# Pairing a minibinder with a strand of TsaE

A phenylalanine sits in a loop just before a short β-strand in the target, the tRNA threonylcarbamoyladenosine biosynthesis protein TsaE from Chloroflexota. A 70-residue minibinder was modelled against this ring and its surroundings. All structures and binding effects described here were computed, and none of the binders was ever made or assayed.

Target sequence: MPILDSRTLEFFSRSAEQTRRLGMRLGSLLEKGDVVWLQGDLGSGKTTLVQGIAQGWGSLDPVTSPTFVIVNMYRRPDQVNLYHLDAYRLQDATEAEDLDMELMLEQGALVVEWPERIAAALPEAYLKINMRWIADEQRGLVLLPQGERYDALIADFRRRVLGG

Starting binder: PPPLRERRDVPISEDRRLRVDVYGPNEFEVRAEGPPGPPQIVLVPIDEKRRLRIDIDADGNVRVRLRPRR

Predicted structure:
């Protein structure tokens, strides 16, 4: 697939460990106020990627995905935290309004699974990650920046992952 | 004291759970059990029309709100 826009990156992961490593690189580059839109069907590897992101962020807490938990805060010693929102069980943006995501972004970064369910409640600038299942443990990841902060983030990520 | 009608234990991490005690249609008691941990927000279905929203802080204190299901 030709790349006509240097702002978009595509990766193919052959294993959960590779997916986690990509997440670790990304997590180390996130800053307070950053938003990650994490899209993909069930089984596309989203939780594995979040595990990596939290590890690269410096989380003291393990990533979990219990059925009814919709927000987890992964703590970091400097109290700049990573918020993990799973919108799967939310019905629309109205239901998300009570989550106080603006406060989360004042205190850390936000990763949202199933962001399309609550798109109207989310900031307009973000890093979008589309994940898809290919075969077995193989996954496709497409990173698309939306906004100047995320253009810079993806350029930095490209240099660290691809050497170039 | 009203009799306990139902107890649900809802896992929220490897070593933490919410205990939801139901005493009547609008009478619930919720507490976090386990060691202190990071804040969480939990949505627990209680019937076809309603969910409990449970906000858990770092000290294990809970705030419970009754929400409709759409």
């Amino acid at each position: 697939m030709p790349i006509l826009d240097s702002r978009t990156l595509e990766f193919f992961s052959r294993s959960a460990e590779q997916t986690r490593r990509l997440g670790m690189r990304l997590g180390s580059l996130l800053e307070k106020g950053d938003v990650v839109w994490l899209q993909g069907d069930l089984g596309s590897g989203k939780t594995t990627l979040v595990q990596g992101i939290a590890q690269g962020w410096g989380s003291l807490d393990p990533v979990t995905s219990p059925t009814f938990v919709i927000v987890n805060m992964y703590r970091r010693p400097d109290q700049v935290n990573l918020y993990h929102l799973d919108a799967y069980r939310l019905q629309d943006a109205t239901e998300a309004e009570d989550l106080d995501m603006e406060l989360m972004l004042e205190q850390g970064a936000l990763v949202v699974e199933w962001p399309e369910r609550i798109a109207a409640a989310l900031p307009e600038a973000y890093l979008k990650i589309n994940m898809r299942w290919i075969a077995d443990e193989q996954r496709g990841l497409v990173l698309l920046p939306q906004g100047e902060r995320y253009d810079a983030l993806i350029a930095d990520f490209r240099r660290r992952v691809l050497g170039g | 004291p009203p009799p306990l009608r139902e107890r649900r234990d809802v896992p929220i991490s490897e070593d933490r759970r919410l205990r939801v005690d139901v005493y009547g249609p609008n009478e619930f008691e919720v507490r976090a059990e386990g060691p202190p941990g990071p804040p969480q927000i939990v949505l627990v279905p209680i019937d076809e029309k309603r969910r409990l929203r449970i906000d858990i802080d770092a000290d294990g204190n809970v705030r419970v709100r009754l929400r409709p299901r759409r």

That phenylalanine, target F68, lay against binder V10, V42 and P45. The binder's fourth strand and the loop before it formed backbone hydrogen bonds with target F68, I70, V71 and M73. To one side, binder arginines reached E95 and D98 on an acidic target helix. Each step edited the working design, meaning the best one so far.

## The acidic helix and the paired strands

Step 1 combined R51L, R53N and R67N, and came out far behind in the prediction. Binder R51 had formed a salt bridge with target E95 and a hydrogen bond to the backbone of target R89, while binder R53 and R67 had engaged target D98. With these arginines gone, the binder could not be placed reliably. Losing so much complementary charge at once may have been the cause.

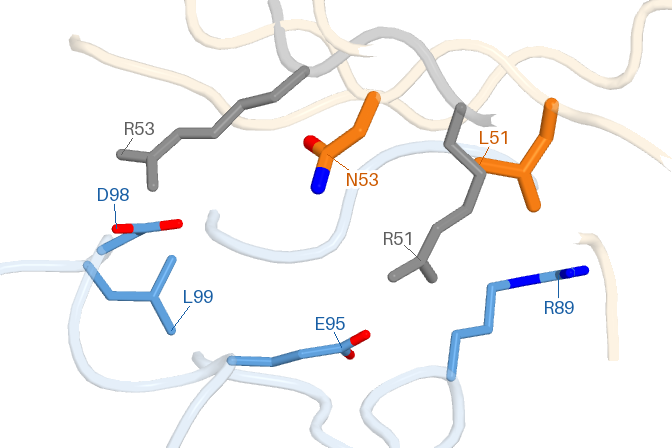
R51L and R53N, with old side chains in gray and new ones in orange, beside target R89, E95, D98 and L99 in blue. Dashes in these pictures mark polar contacts in a single prediction; a bond that most other predictions lack is treated as absent in the text.

With P39A and I41M in step 2, the modelled interaction got weaker. Binder P39 had rested on target M73, and binder I41 on target V71 and L99. No dependable arrangement emerged for the variant. Proline and β-branched isoleucine both restrict the backbone, so their replacements may have loosened the pairing segment.

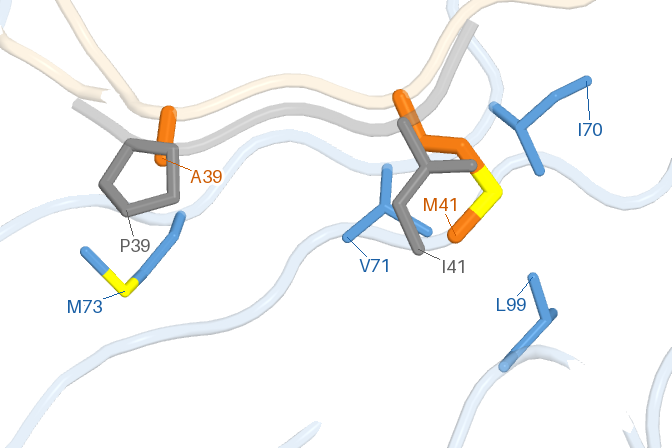
P39A and I41M near target I70, V71, M73 and L99.

Step 3, V42I with L43K, fell behind in the prediction. Binder V42 had touched target F68 and V69, and binder L43 had covered target I70. The new contacts were uncertain, though a charged lysine plausibly suited that nonpolar surface less well than leucine.

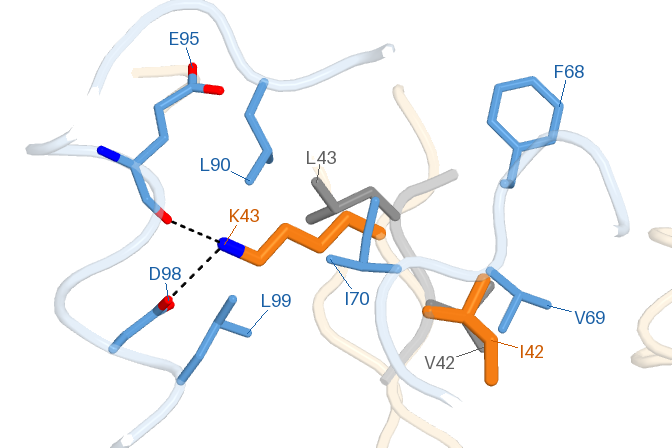
V42I and L43K with target F68, V69, I70 and nearby residues.

I12D and R67G weakened the modelled interaction in step 4. Binder I12 had leaned on target V69, and binder R67 had paired with target D98. The variant had no well-defined position on the target. A carboxylate beside a valine could have been costly, as could a flexible glycine within a strand.

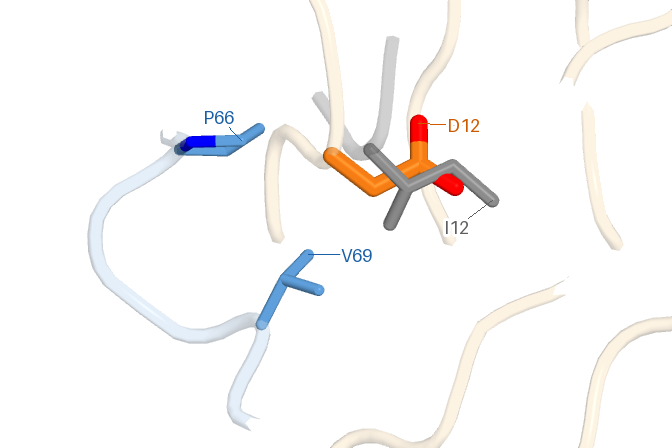
I12D beside target P66 and V69.

Step 5 introduced P39T, L43A and R70M, and came out behind in the prediction. The original residues had contacted target M73, I70 and Q91, respectively. Alanine would cover less of target I70 than leucine did, but the complex was too uncertain to confirm that explanation.

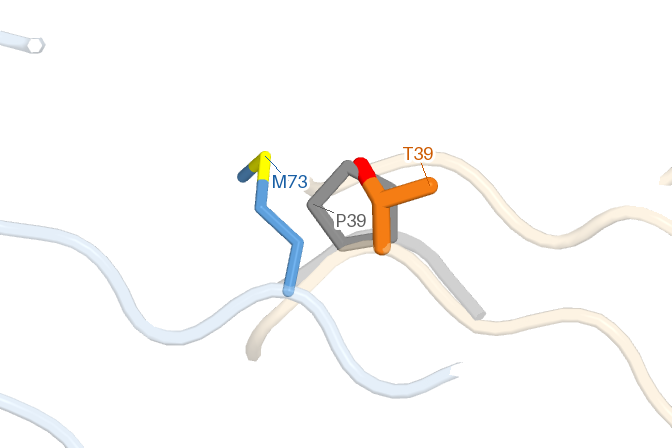
P39T next to target M73.

## The binder loops and the nonpolar patch

In step 6, P38S and Q40S left the modelled interaction essentially unchanged. Binder S38 still touched target D61, and binder S40 kept the hydrogen bond to target N72 while giving up contact with target V69. Binder R67 also settled against target D98. Small polar residues seemed tolerable here, but the starting binder remained the working design.

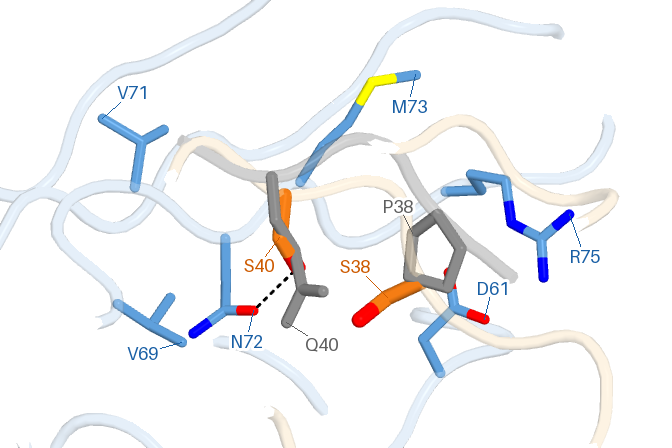
P38S and Q40S near target D61, V69, N72 and M73.

Step 7 paired I12V with R67M, and the modelled interaction got stronger. The smaller binder V12 still met target V69, whereas binder M67 lost the salt bridge to target D98 and found no lasting partner. These contacts did not explain the gain, although they showed that this bridge was dispensable in the model. Both edits entered the working design.

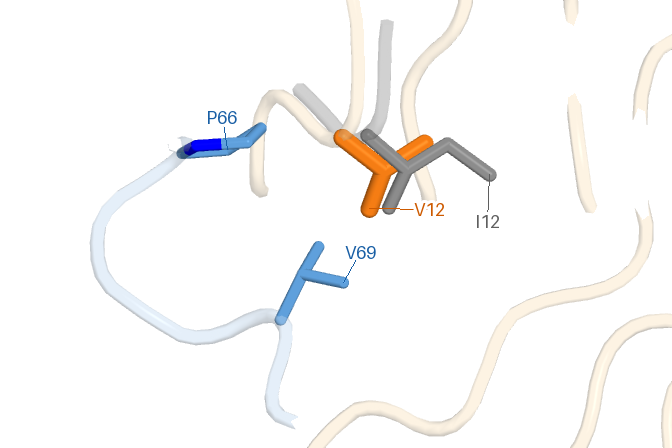
I12V beside target P66 and V69.

P39R and L43R put step 8 behind in the prediction. Both positions kept their earlier contacts, and binder R43 added a salt bridge to target D98 and a hydrogen bond to the backbone of target E95. Among other shifts, binder I41 stopped packing against target I70, and binder R70 released target Q91. The new polar contacts perhaps failed to repay the cost of drawing a charge out of water.

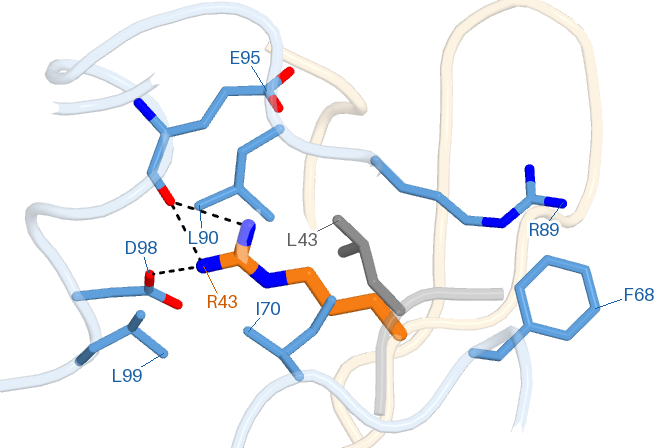
L43R among target F68, I70, E95 and D98.

Step 9 brought P3R, P38N and L43F, and came out far ahead in the prediction. Binder F43 lost the backbone bond to target F68 but spread across the nonpolar patch of target I70, L90 and L99. Binder N38 stayed against target D61, reached target Y74 and hydrogen-bonded to target N72. Binder R51 gained a salt bridge to target D98, while binder R3 had no persistent contact. The ring's wider coverage and the new amide bond were both plausible contributors, and all three edits were carried forward.

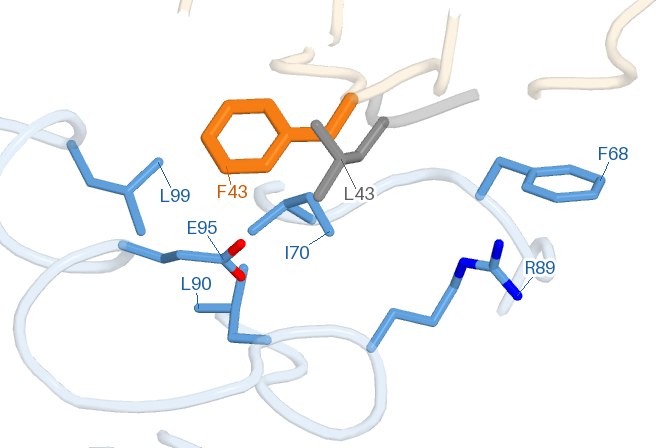
L43F with target F68, I70, L90 and L99.

## Along the binder's fourth strand

The modelled interaction became much weaker is a phrase that would need care for any paired edit, because neither substitution can be judged alone.

Step 10 made P39I and Q40Y, and the modelled interaction became much weaker. Binder I39 preserved the proline's contacts. Binder Y40 reached target T64 and P66 but no longer hydrogen-bonded to target N72. Meanwhile binder I41 lost target L99 and binder V42 lost target F68, suggesting that the new side chains disturbed the central packing.

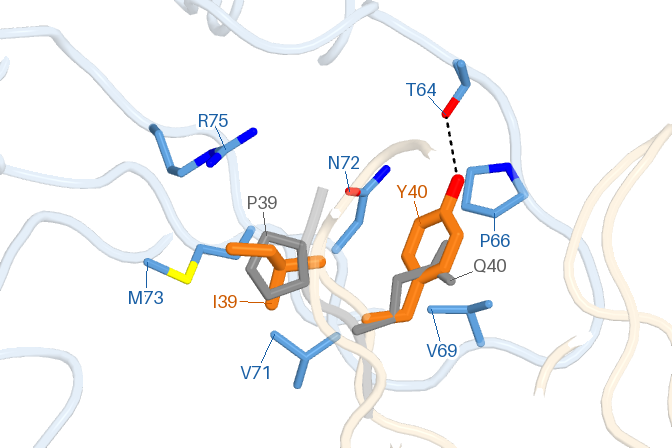
P39I and Q40Y near target T64, P66, V69, N72 and M73.

F43R and D59A, in step 11, came out behind in the prediction. Binder R43 regained the backbone bond to target F68 and paired with target D98, but let go of target L90 and L99. Binder R51 lost its own bridge to target D98. Since binder position 59 had no regular contact in either form, trading the ring for a charge seemed the likelier cause.

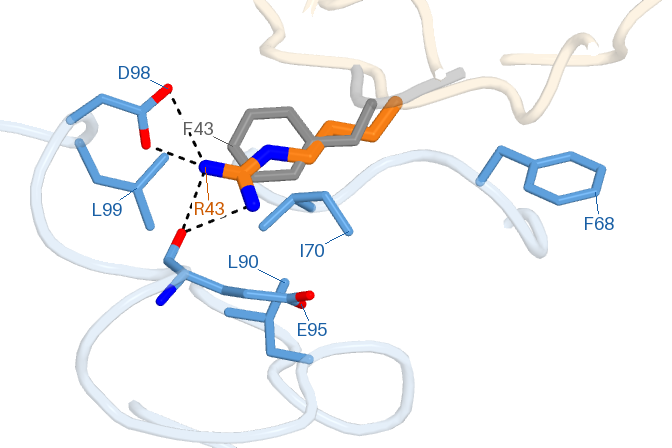
F43R among target F68, I70, L90, D98 and L99.

Step 12 combined F43R with P11Q and fell far behind in the prediction. Binder P11 had only grazed target P66, while binder F43 had covered the nonpolar patch. No trustworthy placement remained. The drop exceeded that of step 11, hinting that the proline mattered for the shape of the binder's first strand.

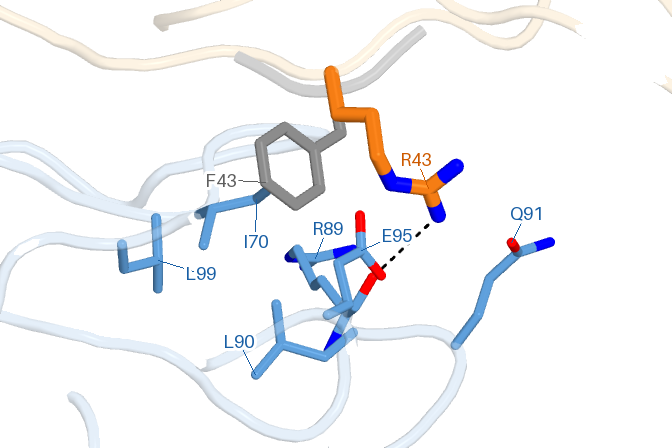
F43R with target I70, L90, Q91, E95 and L99.

After N38F and F43I in step 13, the modelled interaction was much weaker. Phenylalanine at binder position 38 could not supply the amide's hydrogen bond to target N72, and isoleucine at binder position 43 may have fitted the patch poorly because it branches near the backbone. The binding geometry was unresolved, so both ideas remained inferences.

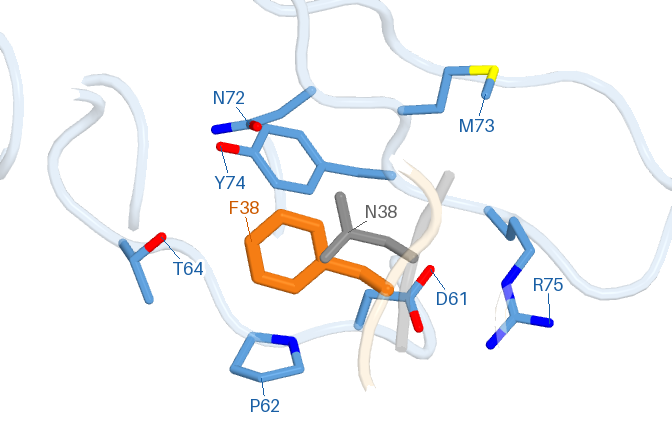
N38F near target D61, N72 and Y74.

Step 14, Q40S with F43H, landed far behind in the prediction. Binder S40 touched target N72 without a hydrogen bond. Binder H43 made the backbone bond to target F68 and retained target I70, but lost target L90 and L99. Q40S had been tolerated in step 6, which cast suspicion on the polar histidine, although the surrounding sequence differed.

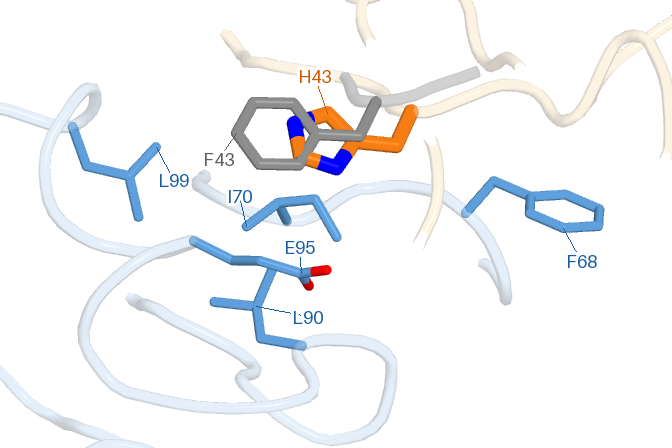
F43H beside target F68, I70, L90 and L99.

I41Y and V42I greatly weakened the modelled interaction in step 15. Binder Y41 kept its backbone bonds but exchanged target L99 for target M104, while binder I42 touched the same residues as the valine had. The tyrosine may have been too long for the space between the target's strand and helix.

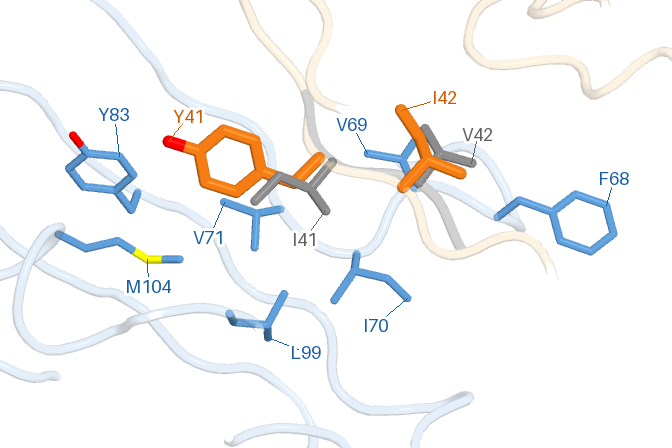
I41Y and V42I with target F68, V69, V71, L99 and M104.

Step 16 made Q40I, V42L and A58Q, and came out far behind in the prediction. Binder I40 could not hydrogen-bond to target N72, and binder L42 only skimmed target F68, V69 and I70. Binder I41 also lost target L99, and binder F43 lost target I70. New contacts, including binder Q58 on target R75, apparently could not offset a poorly seated strand.

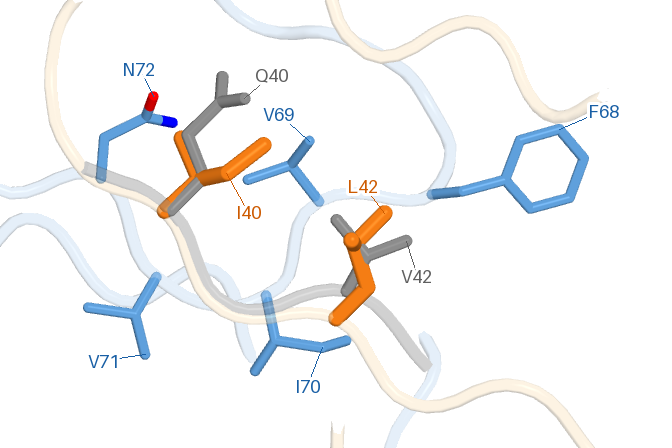
Q40I and V42L along target F68, V69, I70, V71 and N72.

## The rim of the nonpolar patch

With F43L and R51Y in step 17, the modelled interaction grew stronger. Binder L43 recovered the backbone bond to target F68 and kept target I70, while giving up target L90 and L99. Binder Y51 merely brushed target E95, where the arginine had bridged to target E95 and D98, and binder R69 now paired with target E95 instead. The restored backbone bond and rearranged charges may have outweighed the lost packing, but neither edit was tested alone. Both joined the working design.

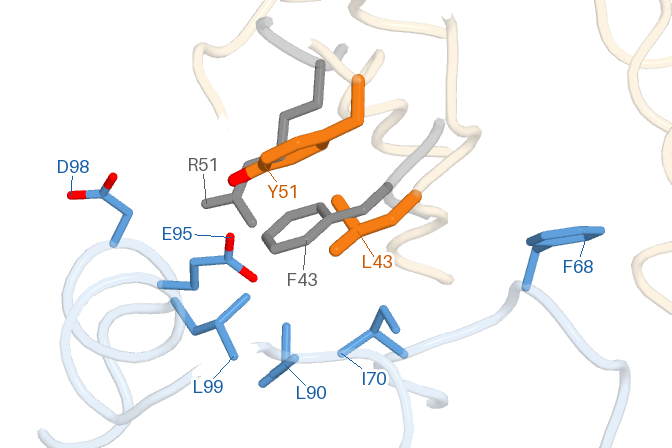
F43L and R51Y near target F68, I70, E95 and D98.

Step 18, N38P with L43Y, dropped far behind in the prediction. Binder P38 kept target D61 but lost the hydrogen bond to target N72. Binder Y43 covered target I70, L90 and L99 and bonded to the backbones of target F68 and E95. Despite those attractive contacts, the missing amide or a partly buried hydroxyl may have cost more.

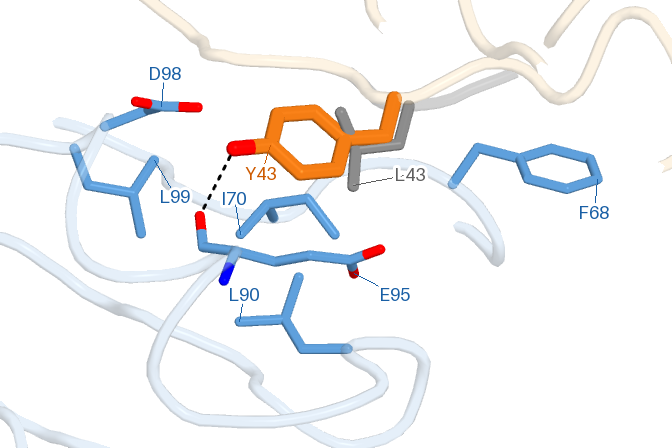
L43Y among target F68, I70, L90, E95 and L99.

In step 19, V12F and Y51H made the modelled interaction much weaker. Binder V12 had sat against target V69, whereas binder F12 made only glancing contact with target T64, P66 and V69. Binder H51 stayed marginal at target E95, and the bridge from binder R69 to that glutamate disappeared. An oversized ring and the lost charge pair were both possible causes.

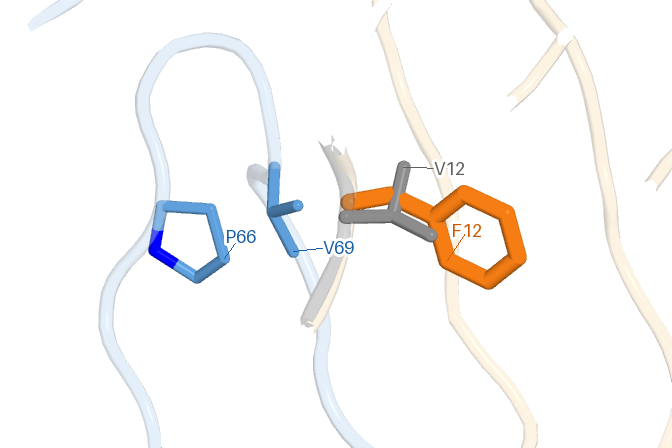
V12F beside target P66 and V69.

## The whole interface

The working design from step 17 was the best overall, far ahead of the starting binder in the prediction and with a confidently modelled interface. It carried P3R, I12V, P38N, R51Y and R67M, with binder position 43 back at leucine.

Final binder: PPRLRERRDVPVSEDRRLRVDVYGPNEFEVRAEGPPGNPQIVLVPIDEKRYLRIDIDADGNVRVRLMPRR

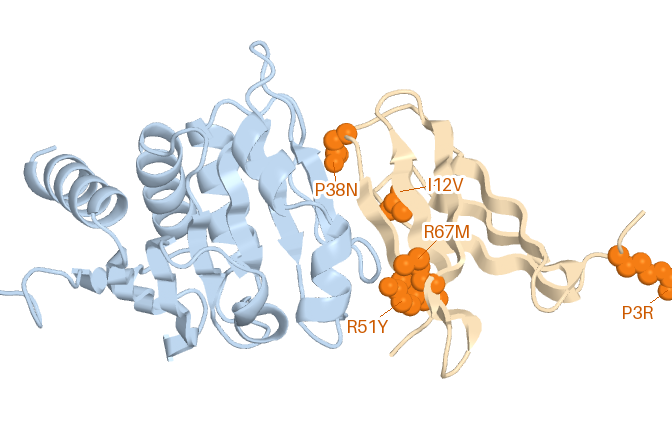
The final complex, with the target in pale blue, the binder in pale orange and side chains that differ from the start as orange spheres.

The predictions favored a binder that paired its backbone with the target from F68 to M73 and lined that pairing with closely fitting nonpolar side chains. Binder P39 lay on target M73, binder I41 on target V71 and L99, and binder V10, V12, V42 and P45 around target F68 and V69. Binder position 43 did best with leucine or phenylalanine over target I70. Amides at binder positions 38 and 40 supplied hydrogen bonds to target N72, and binder R53 and R69 engaged the acidic helix.

The predictions disfavored designs with charged or polar groups at binder position 43, larger side chains at binder positions 41 and 42, aromatic rings at binder positions 12, 38 or 40, a replacement for binder P39, or the loss of binder R51, R53 and R67 together. Because edits always came in groups, these preferences remained inferences. Overall, a well-seated strand appeared to count for more than extra contacts around it.